# Reshaping a minibinder against a Vibrionaceae response regulator

The target is a response regulator transcription factor from Vibrionaceae: MRILIVEDSVVIAEGLKKILSEQGFAVDMFHSGEQASHAIQTQQFDLLLLDLGLPDCDGLHILRNLRQTKRNLPILIISARAALKERILGLNEGADDYLCKPFEAEEVVARVHALLRRAASRVNNVIEHGQLTFNIVSKKVTFYGTDVLLHRRESSVLECLLSNVERVVSKPQIVQHISSFDDELSETAIETYISRLRKKFMPDLNIRTVRGLGYMLGKPTND

The starting design is an 84-residue minibinder: SDRREFRRVMFLLNQRGVLTEEEADELWAAYREGGHDAAMDLLLRNADRFAAEIERRGDPSLLRLLREFLERNPDRLRRARRRR

Modelled complex:
């Protein structure tokens, strides 16, 4: 999953990027509203961390514009504006949550997971797919009740497929969702990770190649 | 079910390194092309080799699991050994 941070403080943005990257997210960051708006128009993100106090615009302007395009992007406001009126305004303009500075790293992580869980219509942090379980917070994977160790990239590809069961996901879409601007992840690498996942979870994990379009994880095998 | 237990046995044989890469690919191809029955027949034809490899690796719990699984299918195992 790919997160965009829009925060003018380099220290805060770097700290958030480190924390969220340790959670297995692909993380991009920008320090101005103009750069952020361009990135959002040209790339797909799964969640936005938005500081309201940007050097070139009010972050509420970005929020309003995003909601006018009817984007269903989860947005967490992070702001020094702690007054109740400011929090209510941000939520009424369409933010999904509001977190006042200063904040704890663990609170940001918890709120990010909660927003992503709501966007996926899940009630907990565990995806079950037949005999496979995937904990989206810990990245722990089990198959037939046995722990399965995955490389970080394999885990990210598996999560992407599990979040899109019965939907075709293209190789570019997989790359875009699991890598940041700083990553040099190729479409050929996706093929390798798919091959490894097929071998580790055969015969239960039904990953189909849809020629010219990408990959689709089918429904789990039932007896 | 027998089908679920077969899939569990396939997974454990592969995870524990009992299957060579080629054997894993063959079983997966048999499952994809001929379903459960084709993959089961292929596993049963190689059961003695798998048991020997498990014994060489010193994994008695996996060996017991395999033997218990084979004992649930005695007629099918007998037919597979005759065609080997």
């Amino acid at each position: 999953m790919r997160i965009l941070i829009v925060e003018d403080s380099v220290v805060i943005a770097e700290g958030l990027k480190k924390i969220l990257s340790e959670q297995g997210f692909a993380v991009d960051m920008f320090h101005s509203g103009e750069q952020a708006s361009h990135a959002i128009q040209t790339q797909q993100f799964d969640l936005l961390l938005l500081d309201l106090g940007l050097p070139d615009c009010d972050g509420l302007h970005i929020l309003r514009n995003l909601r006018q395009t009817k984007r269903n992007l989860p947005i967490l406001i992070i702001s020094a504006r702690a007054a109740l009126k400011e929090r209510i305004l941000g939520l009424n303009e369409g933010a999904d949550d509001y977190l006042c500075k200063p904040f704890e790293a663990e609170e940001v992580v918890a709120r990010v997971h909660a927003l992503l869980r709501r966007a996926a219509s899940r009630v907990n942090n565990v995806i079950e797919h037949g005999q496979l379980t995937f904990n989206i917070v810990s990245k722990k994977v089990t198959f037939y009740g046995t722990d399965v160790l995955l490389h970080r990239r394999e885990s990210s590809v598996l999560e992407c497929l599990l979040s899109n069961v019965e939907r075709v996901v293209s190789k570019p879409q997989i790359v875009q969702h699991i890598s940041s601007f700083d990553d040099e992840l190729s479409e050929t690498a996706i093929e390798t990770y798919i091959s490894r996942l097929r071998k580790k979870f055969m015969p239960d994990l039904n990953i189909r190649t849809v020629r010219g379009l990408g990959y689709m994880l089918g429904k789990p095998t039932n007896d | 079910s027998d089908r679920r237990e077969f899939r569990r046995v396939m997974f454990l044989l592969n995870q524990r390194g009992v299957l060579t890469e080629e054997e894993a690919d063959e079983l997966w191809a048999a499952y994809r092309e001929g379903g459960h029955d084709a993959a089961m027949d292929l596993l049963l034809r190689n059961a003695d080799r798998f048991a020997a490899e498990i014994e060489r690796r010193g994994d008695p719990s996996l060996l017991r699991l395999l033997r218990e699984f084979l004992e649930r299918n005695p007629d099918r195992l007998r037919r597979a050994r005759r065609r080997r």

The site combines two stretches of the target, Phe143 to Val148 and Lys199 to Asp204, with Thr221 and Asp223 from the end of its chain. Throughout, residues numbered above 100 are the target's and the rest are the binder's.

On the binder's first helix, Phe11 lies against Phe143, Thr146 and Val148, while Arg7 forms salt bridges with Asp204 and Asp223. The second helix rests aromatic side chains on the Met202 and Pro203 patch and offers two acidic ones to Lys199. All structures and binding effects here are computed, not measured.

Trial 1. R4A + H36A trims two side chains to alanine. Arg4 forms a salt bridge with Asp223, while His36, on the third helix, has no consistent target contact. After these swaps, the binder likely binds far more loosely. The modelled complex has no reliable arrangement. Alanine may be too short to reach the target from position 4, or His36 may support the binder's fold.

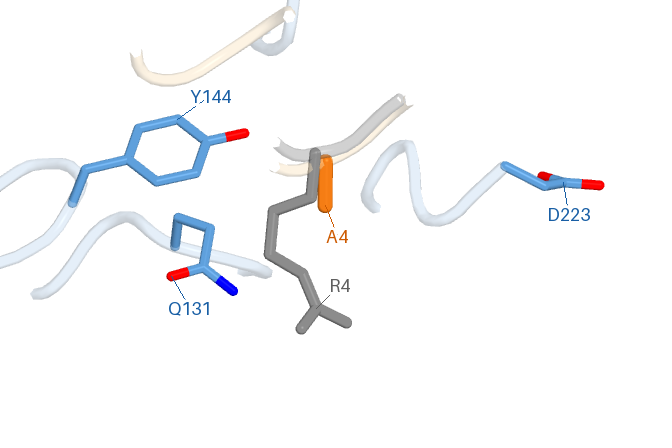
R4A beside target Gln131, Tyr144 and Asp223, with the old side chain gray, the new one orange and the target's residues blue. The close-ups each come from a single predicted structure, whose polar contacts are dashed; the discussion ignores those that don't recur across predictions.

Trial 2. R8F + Y31V changes Arg8, which leans on Tyr144, and the second helix's Tyr31, which covers Pro203. With both swaps present, the binder's hold is predicted to loosen sharply, and its position becomes uncertain. Aromatic rings stack well on proline, so a short valine may leave a gap, though either swap could be responsible.

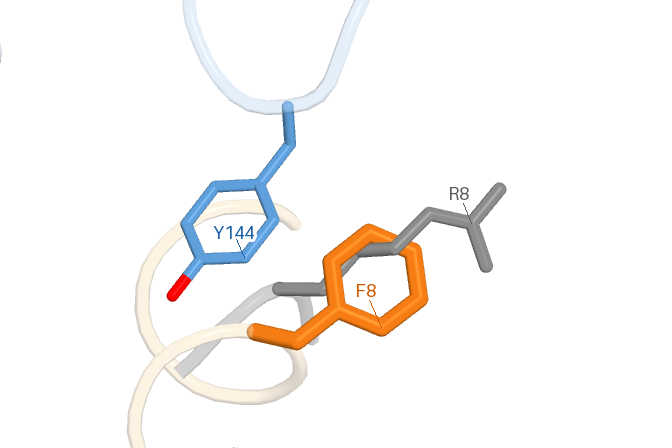
R8F beside target Tyr144.

Trial 3. Q15W + W28Q alters both contacting helices. Gln15 hydrogen-bonds to the backbone of Asp147, and Trp28 rests on Met202 and Pro203. Under this pair, predicted affinity goes up greatly, and the design becomes the running best. Trp15 trades the hydrogen bond for packing against Val148 and Lys200. Gln28 keeps both neighbours and adds a hydrogen bond to the Pro203 backbone. Covering nonpolar surface and satisfying a backbone carbonyl could each help, but their shares cannot be separated.

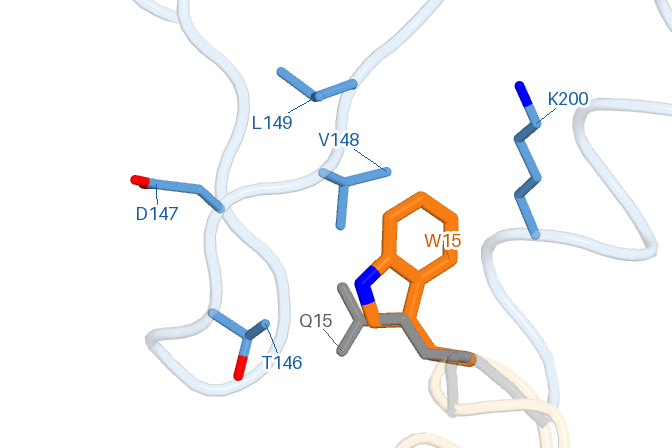
Q15W with target Asp147, Val148 and Lys200.

Trial 4. F11I + Y31R replaces two rings. Phe11 now sits among Phe143, Tyr144, Thr146 and Val148, and Tyr31 still meets Pro203. Introducing these swaps greatly decreases computed affinity, and no dependable binding geometry emerges. Isoleucine is nonpolar and arginine is long, but perhaps neither can supply the broad aromatic face it replaces.

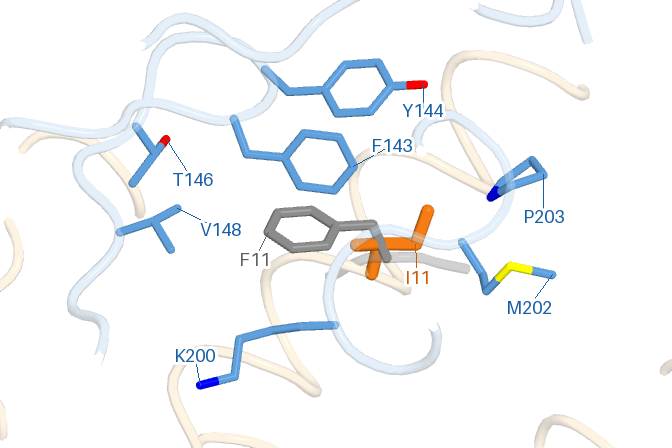
F11I among target Phe143, Tyr144, Thr146 and Val148.

Trial 5. R3K + R4L edits the start of the first helix, where Arg3 grazes Asp223 and Arg4 now lies against Gln131. The predicted change in binding is essentially none, so neither swap is kept. Lys3 contacts Asp223, and Leu4 touches Gln131 and Tyr144. In this design, position 4 seems able to do without its charge when another sizeable side chain fills the space.

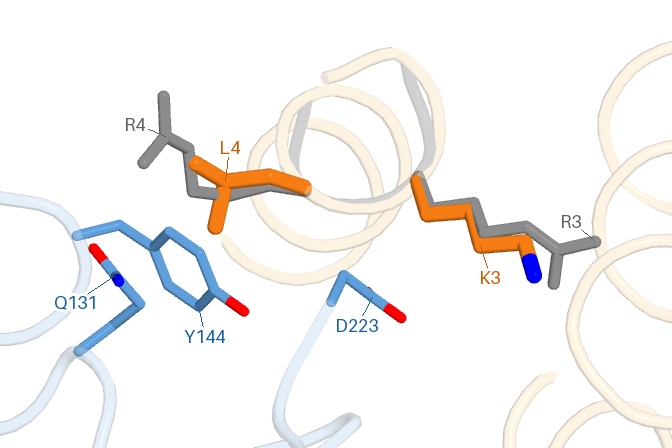
R3K + R4L near target Gln131, Tyr144 and Asp223.

Trial 6. F11L + Q28E swaps the ring beside Phe143 and the glutamine bonded to the Pro203 backbone. After this pair, the binder is expected to bind much more loosely. It finds no clear seat on the target. Leucine lacks the flat ring, and charged glutamate cannot donate a hydrogen bond to a carbonyl as glutamine can, so both are plausible causes.

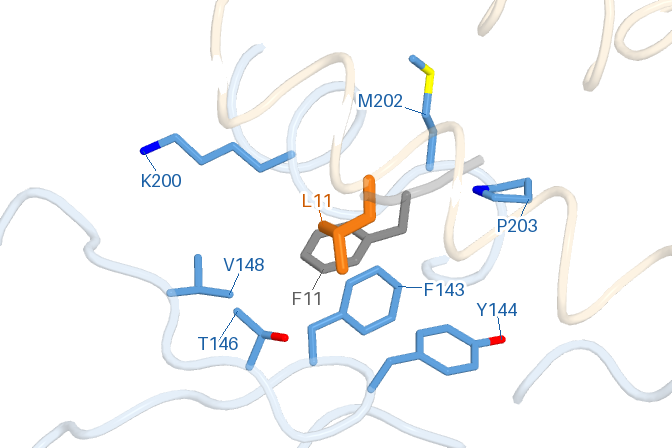
F11L with target Phe143, Tyr144, Thr146 and Val148.

Trial 7. M10F + A24G involves the first helix's Met10, which touches Pro203, and the second helix's Ala24, which just brushes Met202. With both in place, the modelled hold stays about the same, and the running best stands. Phe10 reaches Met202 as well as Pro203, while Gly24 still only skims Met202. Elsewhere, Asp25 gains a salt bridge to Lys199 and Asn14 loses contact with Met202. These gains and losses may cancel.

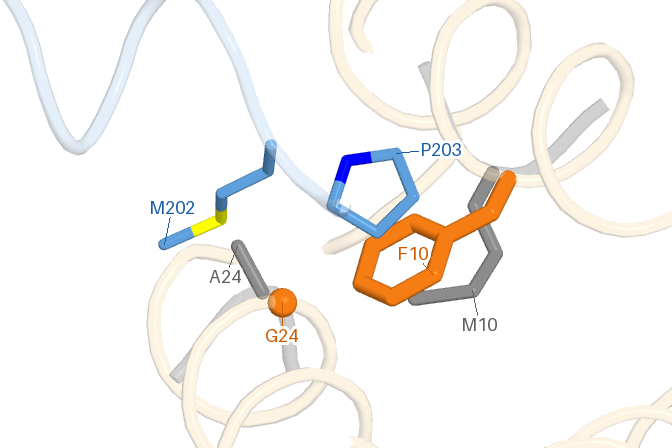
M10F + A24G beside target Met202 and Pro203.

Trial 8. A24P + Q28T changes the second helix at Ala24, near Met202, and Gln28, which contacts Met202 and Pro203. Under these swaps, predicted affinity goes down. Pro24 presses on Met202, but Thr28 hardly reaches it and loses Pro203, hydrogen bond included. Arg7 also stops packing against Tyr144. Threonine is probably too short, and proline, with no backbone NH, may disturb the helix.

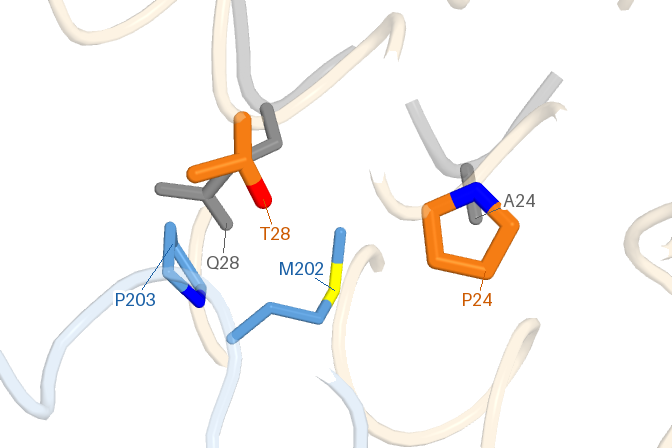
A24P + Q28T beside target Met202 and Pro203.

Trial 9. F11Q + A24F takes the ring from the patch around Phe143 and puts one where Ala24 grazes Met202. Introducing the pair decreases predicted affinity by a wide margin. The binder docks differently, with Gln11 scarcely touching Leu149 and Phe24 against Leu149, Leu150 and His151. A polar glutamine may fail to anchor the original arrangement, while the new ring may favor another surface.

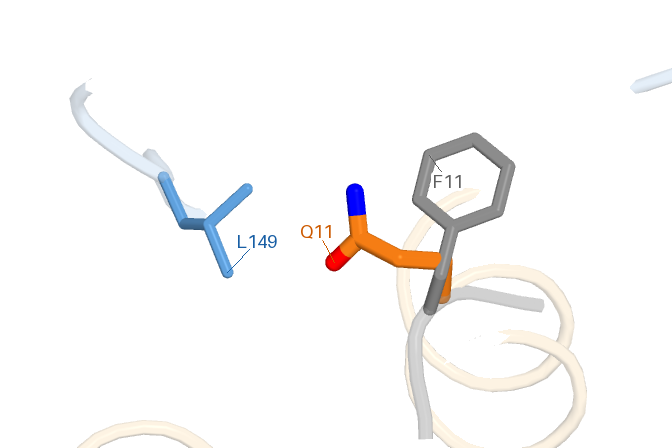
F11Q near target Leu149, with the old binder overlaid on the new pose.

Trial 10. R8K + F11L makes two conservative swaps at residues that both touch Tyr144, with Phe11 also meeting Phe143, Thr146 and Val148. The computed change in binding is a large decrease, with no trustworthy placement of the binder. Since positive charge and nonpolar character are both preserved, side-chain shape probably matters here.

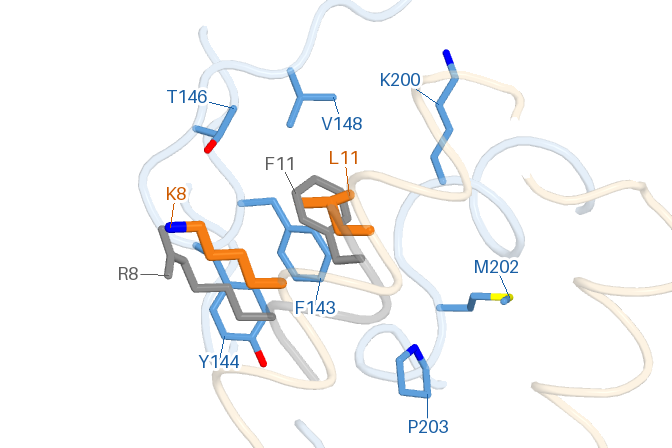
R8K + F11L with target Phe143, Tyr144, Thr146 and Val148.

Trial 11. R7L + M10G changes two neighbours of Pro203. Arg7 also hydrogen-bonds to Tyr144, touches Thr221 and pairs with Asp204 and Asp223. After these swaps, the binder is predicted to bind far more loosely, and the complex is poorly defined. Leucine cannot make arginine's polar bonds, while glycine removes a packing side chain and tends to destabilize helices. Either could explain the loss.

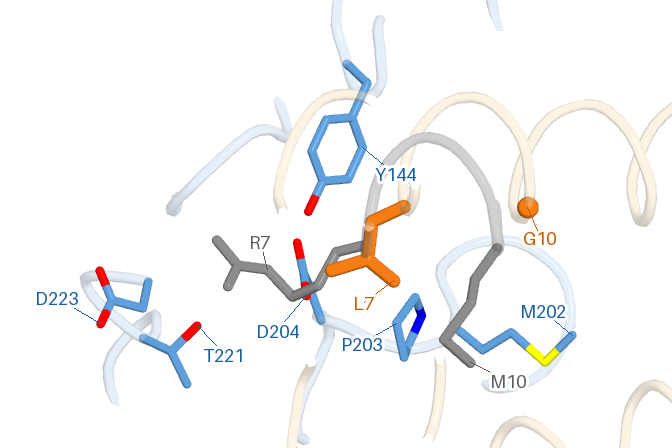
R7L + M10G with target Tyr144, Pro203, Asp204 and Asp223.

Trial 12. R8F + W15F puts phenylalanine where Arg8 meets Tyr144 and where Trp15 meets Val148 and Lys200. With both present, the binder's hold is expected to loosen. Phe8 still touches Tyr144, although Arg7 no longer packs there, and Phe15 contacts Thr146 instead of the tryptophan's partners. Losing that grip on Val148 or unsettling Arg7 may be the cost.

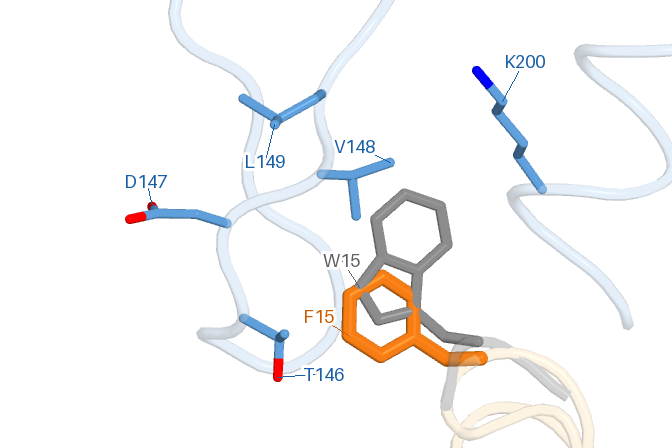
W15F near target Thr146, Val148 and Lys200.

Trial 13. F11V + W15Y edits two rings that sit a helical turn apart and share contact with Val148. Under this pair, modelled affinity falls steeply. No convincing complex remains to show why, but shrinking both side chains could leave this nonpolar surface poorly covered.

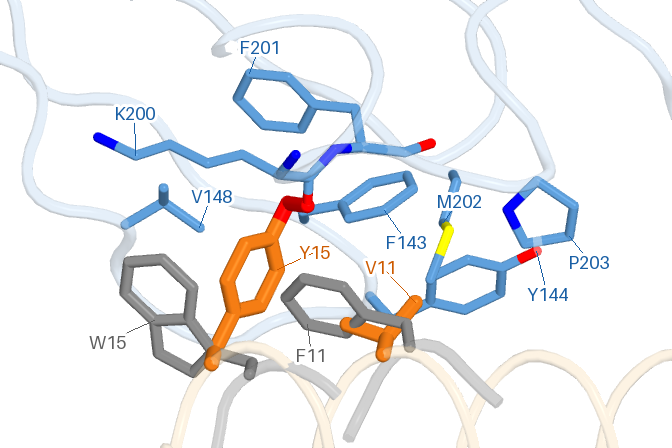
F11V + W15Y with target Phe143, Tyr144, Val148 and Lys200.

Trial 14. R4K + F11Y replaces the arginine against Gln131 and adds a hydroxyl to the ring between Phe143 and Val148. Introducing both decreases predicted affinity. Lys4 keeps the Gln131 contact. Tyr11 hydrogen-bonds to Thr146, but both it and Trp15 lose Val148, and Arg7 loses its packing against Tyr144. The new bond apparently does not repay the lost packing.

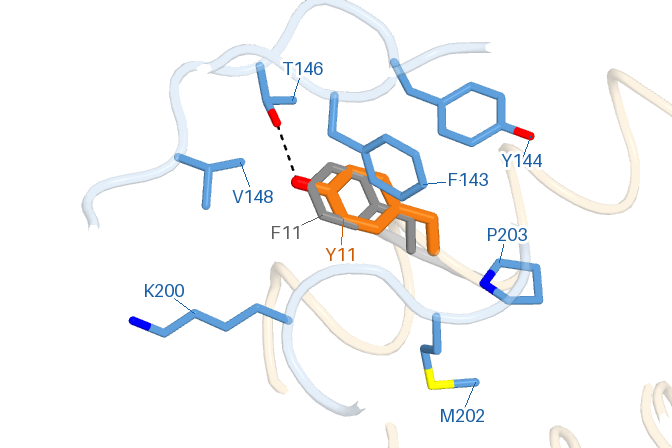
F11Y among target Phe143, Tyr144, Thr146 and Val148.

Trial 15. F11H + A24V exchanges the same ring for a smaller, polar one and enlarges the alanine that skims Met202. The predicted change in binding is a steep drop. His11 touches Phe143 and Tyr144 and hydrogen-bonds to Thr146 and the Phe143 backbone, while Val24 meets Lys199 and Met202. Arg4 reaches Asp223, Trp15 bonds to the Asp147 backbone, and Asp25 pairs with Lys199. However, positions 11 and 15 both lose Val148, and Gln28 loses Pro203. New polar bonds often just replace bonds to water, which may be why they fail to compensate.

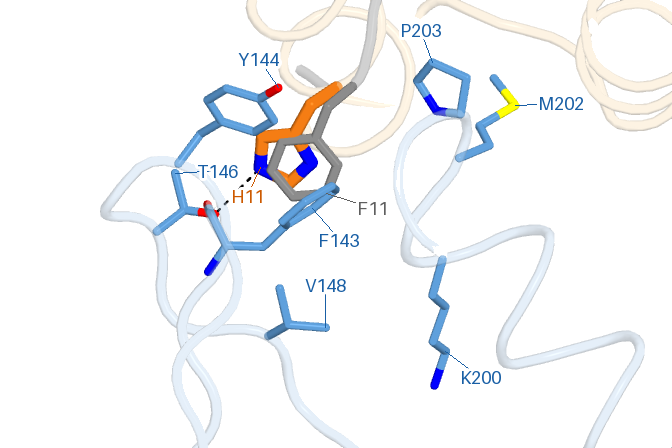
F11H among target Phe143, Tyr144, Thr146 and Val148.

Trial 16. R3K + W15H changes Arg3, which lightly touches Asp223, and Trp15, which lies on Val148 and Lys200. After these swaps, the binder is predicted to bind tighter, and it becomes the running best. Lys3 only grazes Asp223, while His15 keeps Val148 and releases Lys200. The contacts do not explain the gain, and neither swap is tested alone.

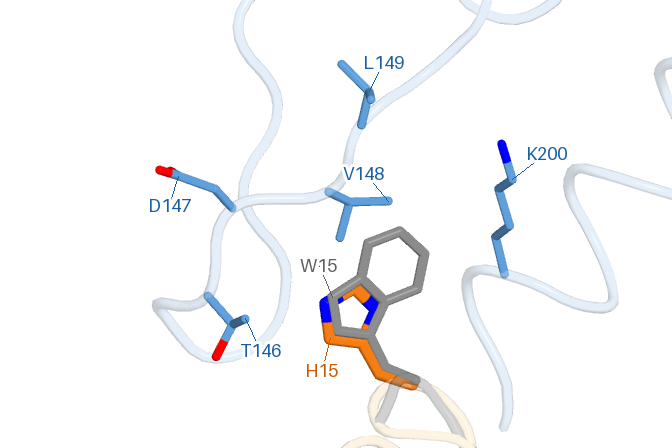
W15H near target Asp147, Val148 and Lys200.

The best design overall carries R3K + Q15H + W28Q and is predicted to bind far better than the start: SDKREFRRVMFLLNHRGVLTEEEADELQAAYREGGHDAAMDLLLRNADRFAAEIERRGDPSLLRLLREFLERNPDRLRRARRRR

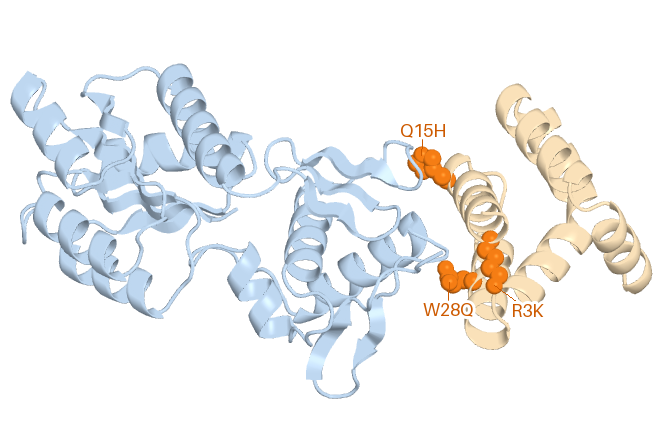
The final complex, with the target pale blue, the binder pale orange and the side chains changed by R3K + Q15H + W28Q as orange spheres.

So what does this target want? Since swaps come in pairs, lessons about single positions are inferences. Most consistently, the predictions favor phenylalanine at binder position 11, against Phe143, Tyr144, Thr146 and Val148. Every design with an aliphatic or more polar residue there fares worse. They also favor a ring at 15 that stays on Val148, as histidine and tryptophan can, and arginine at 7 to pair with Asp204 and Asp223, with Arg8 alongside on Tyr144.

Around the target's Pro203, the favored design has glutamine at 28 to bond to the backbone, tyrosine at 31 and a sizeable nonpolar residue at 10. Asn14 and Glu21 engage Lys199, though neither is varied. Positions 3 and 4 allow some freedom. The predictions argue against pairs that put glycine at 10, proline or phenylalanine at 24, or threonine or glutamate at 28, and against trading the packing on Val148 for extra hydrogen bonds.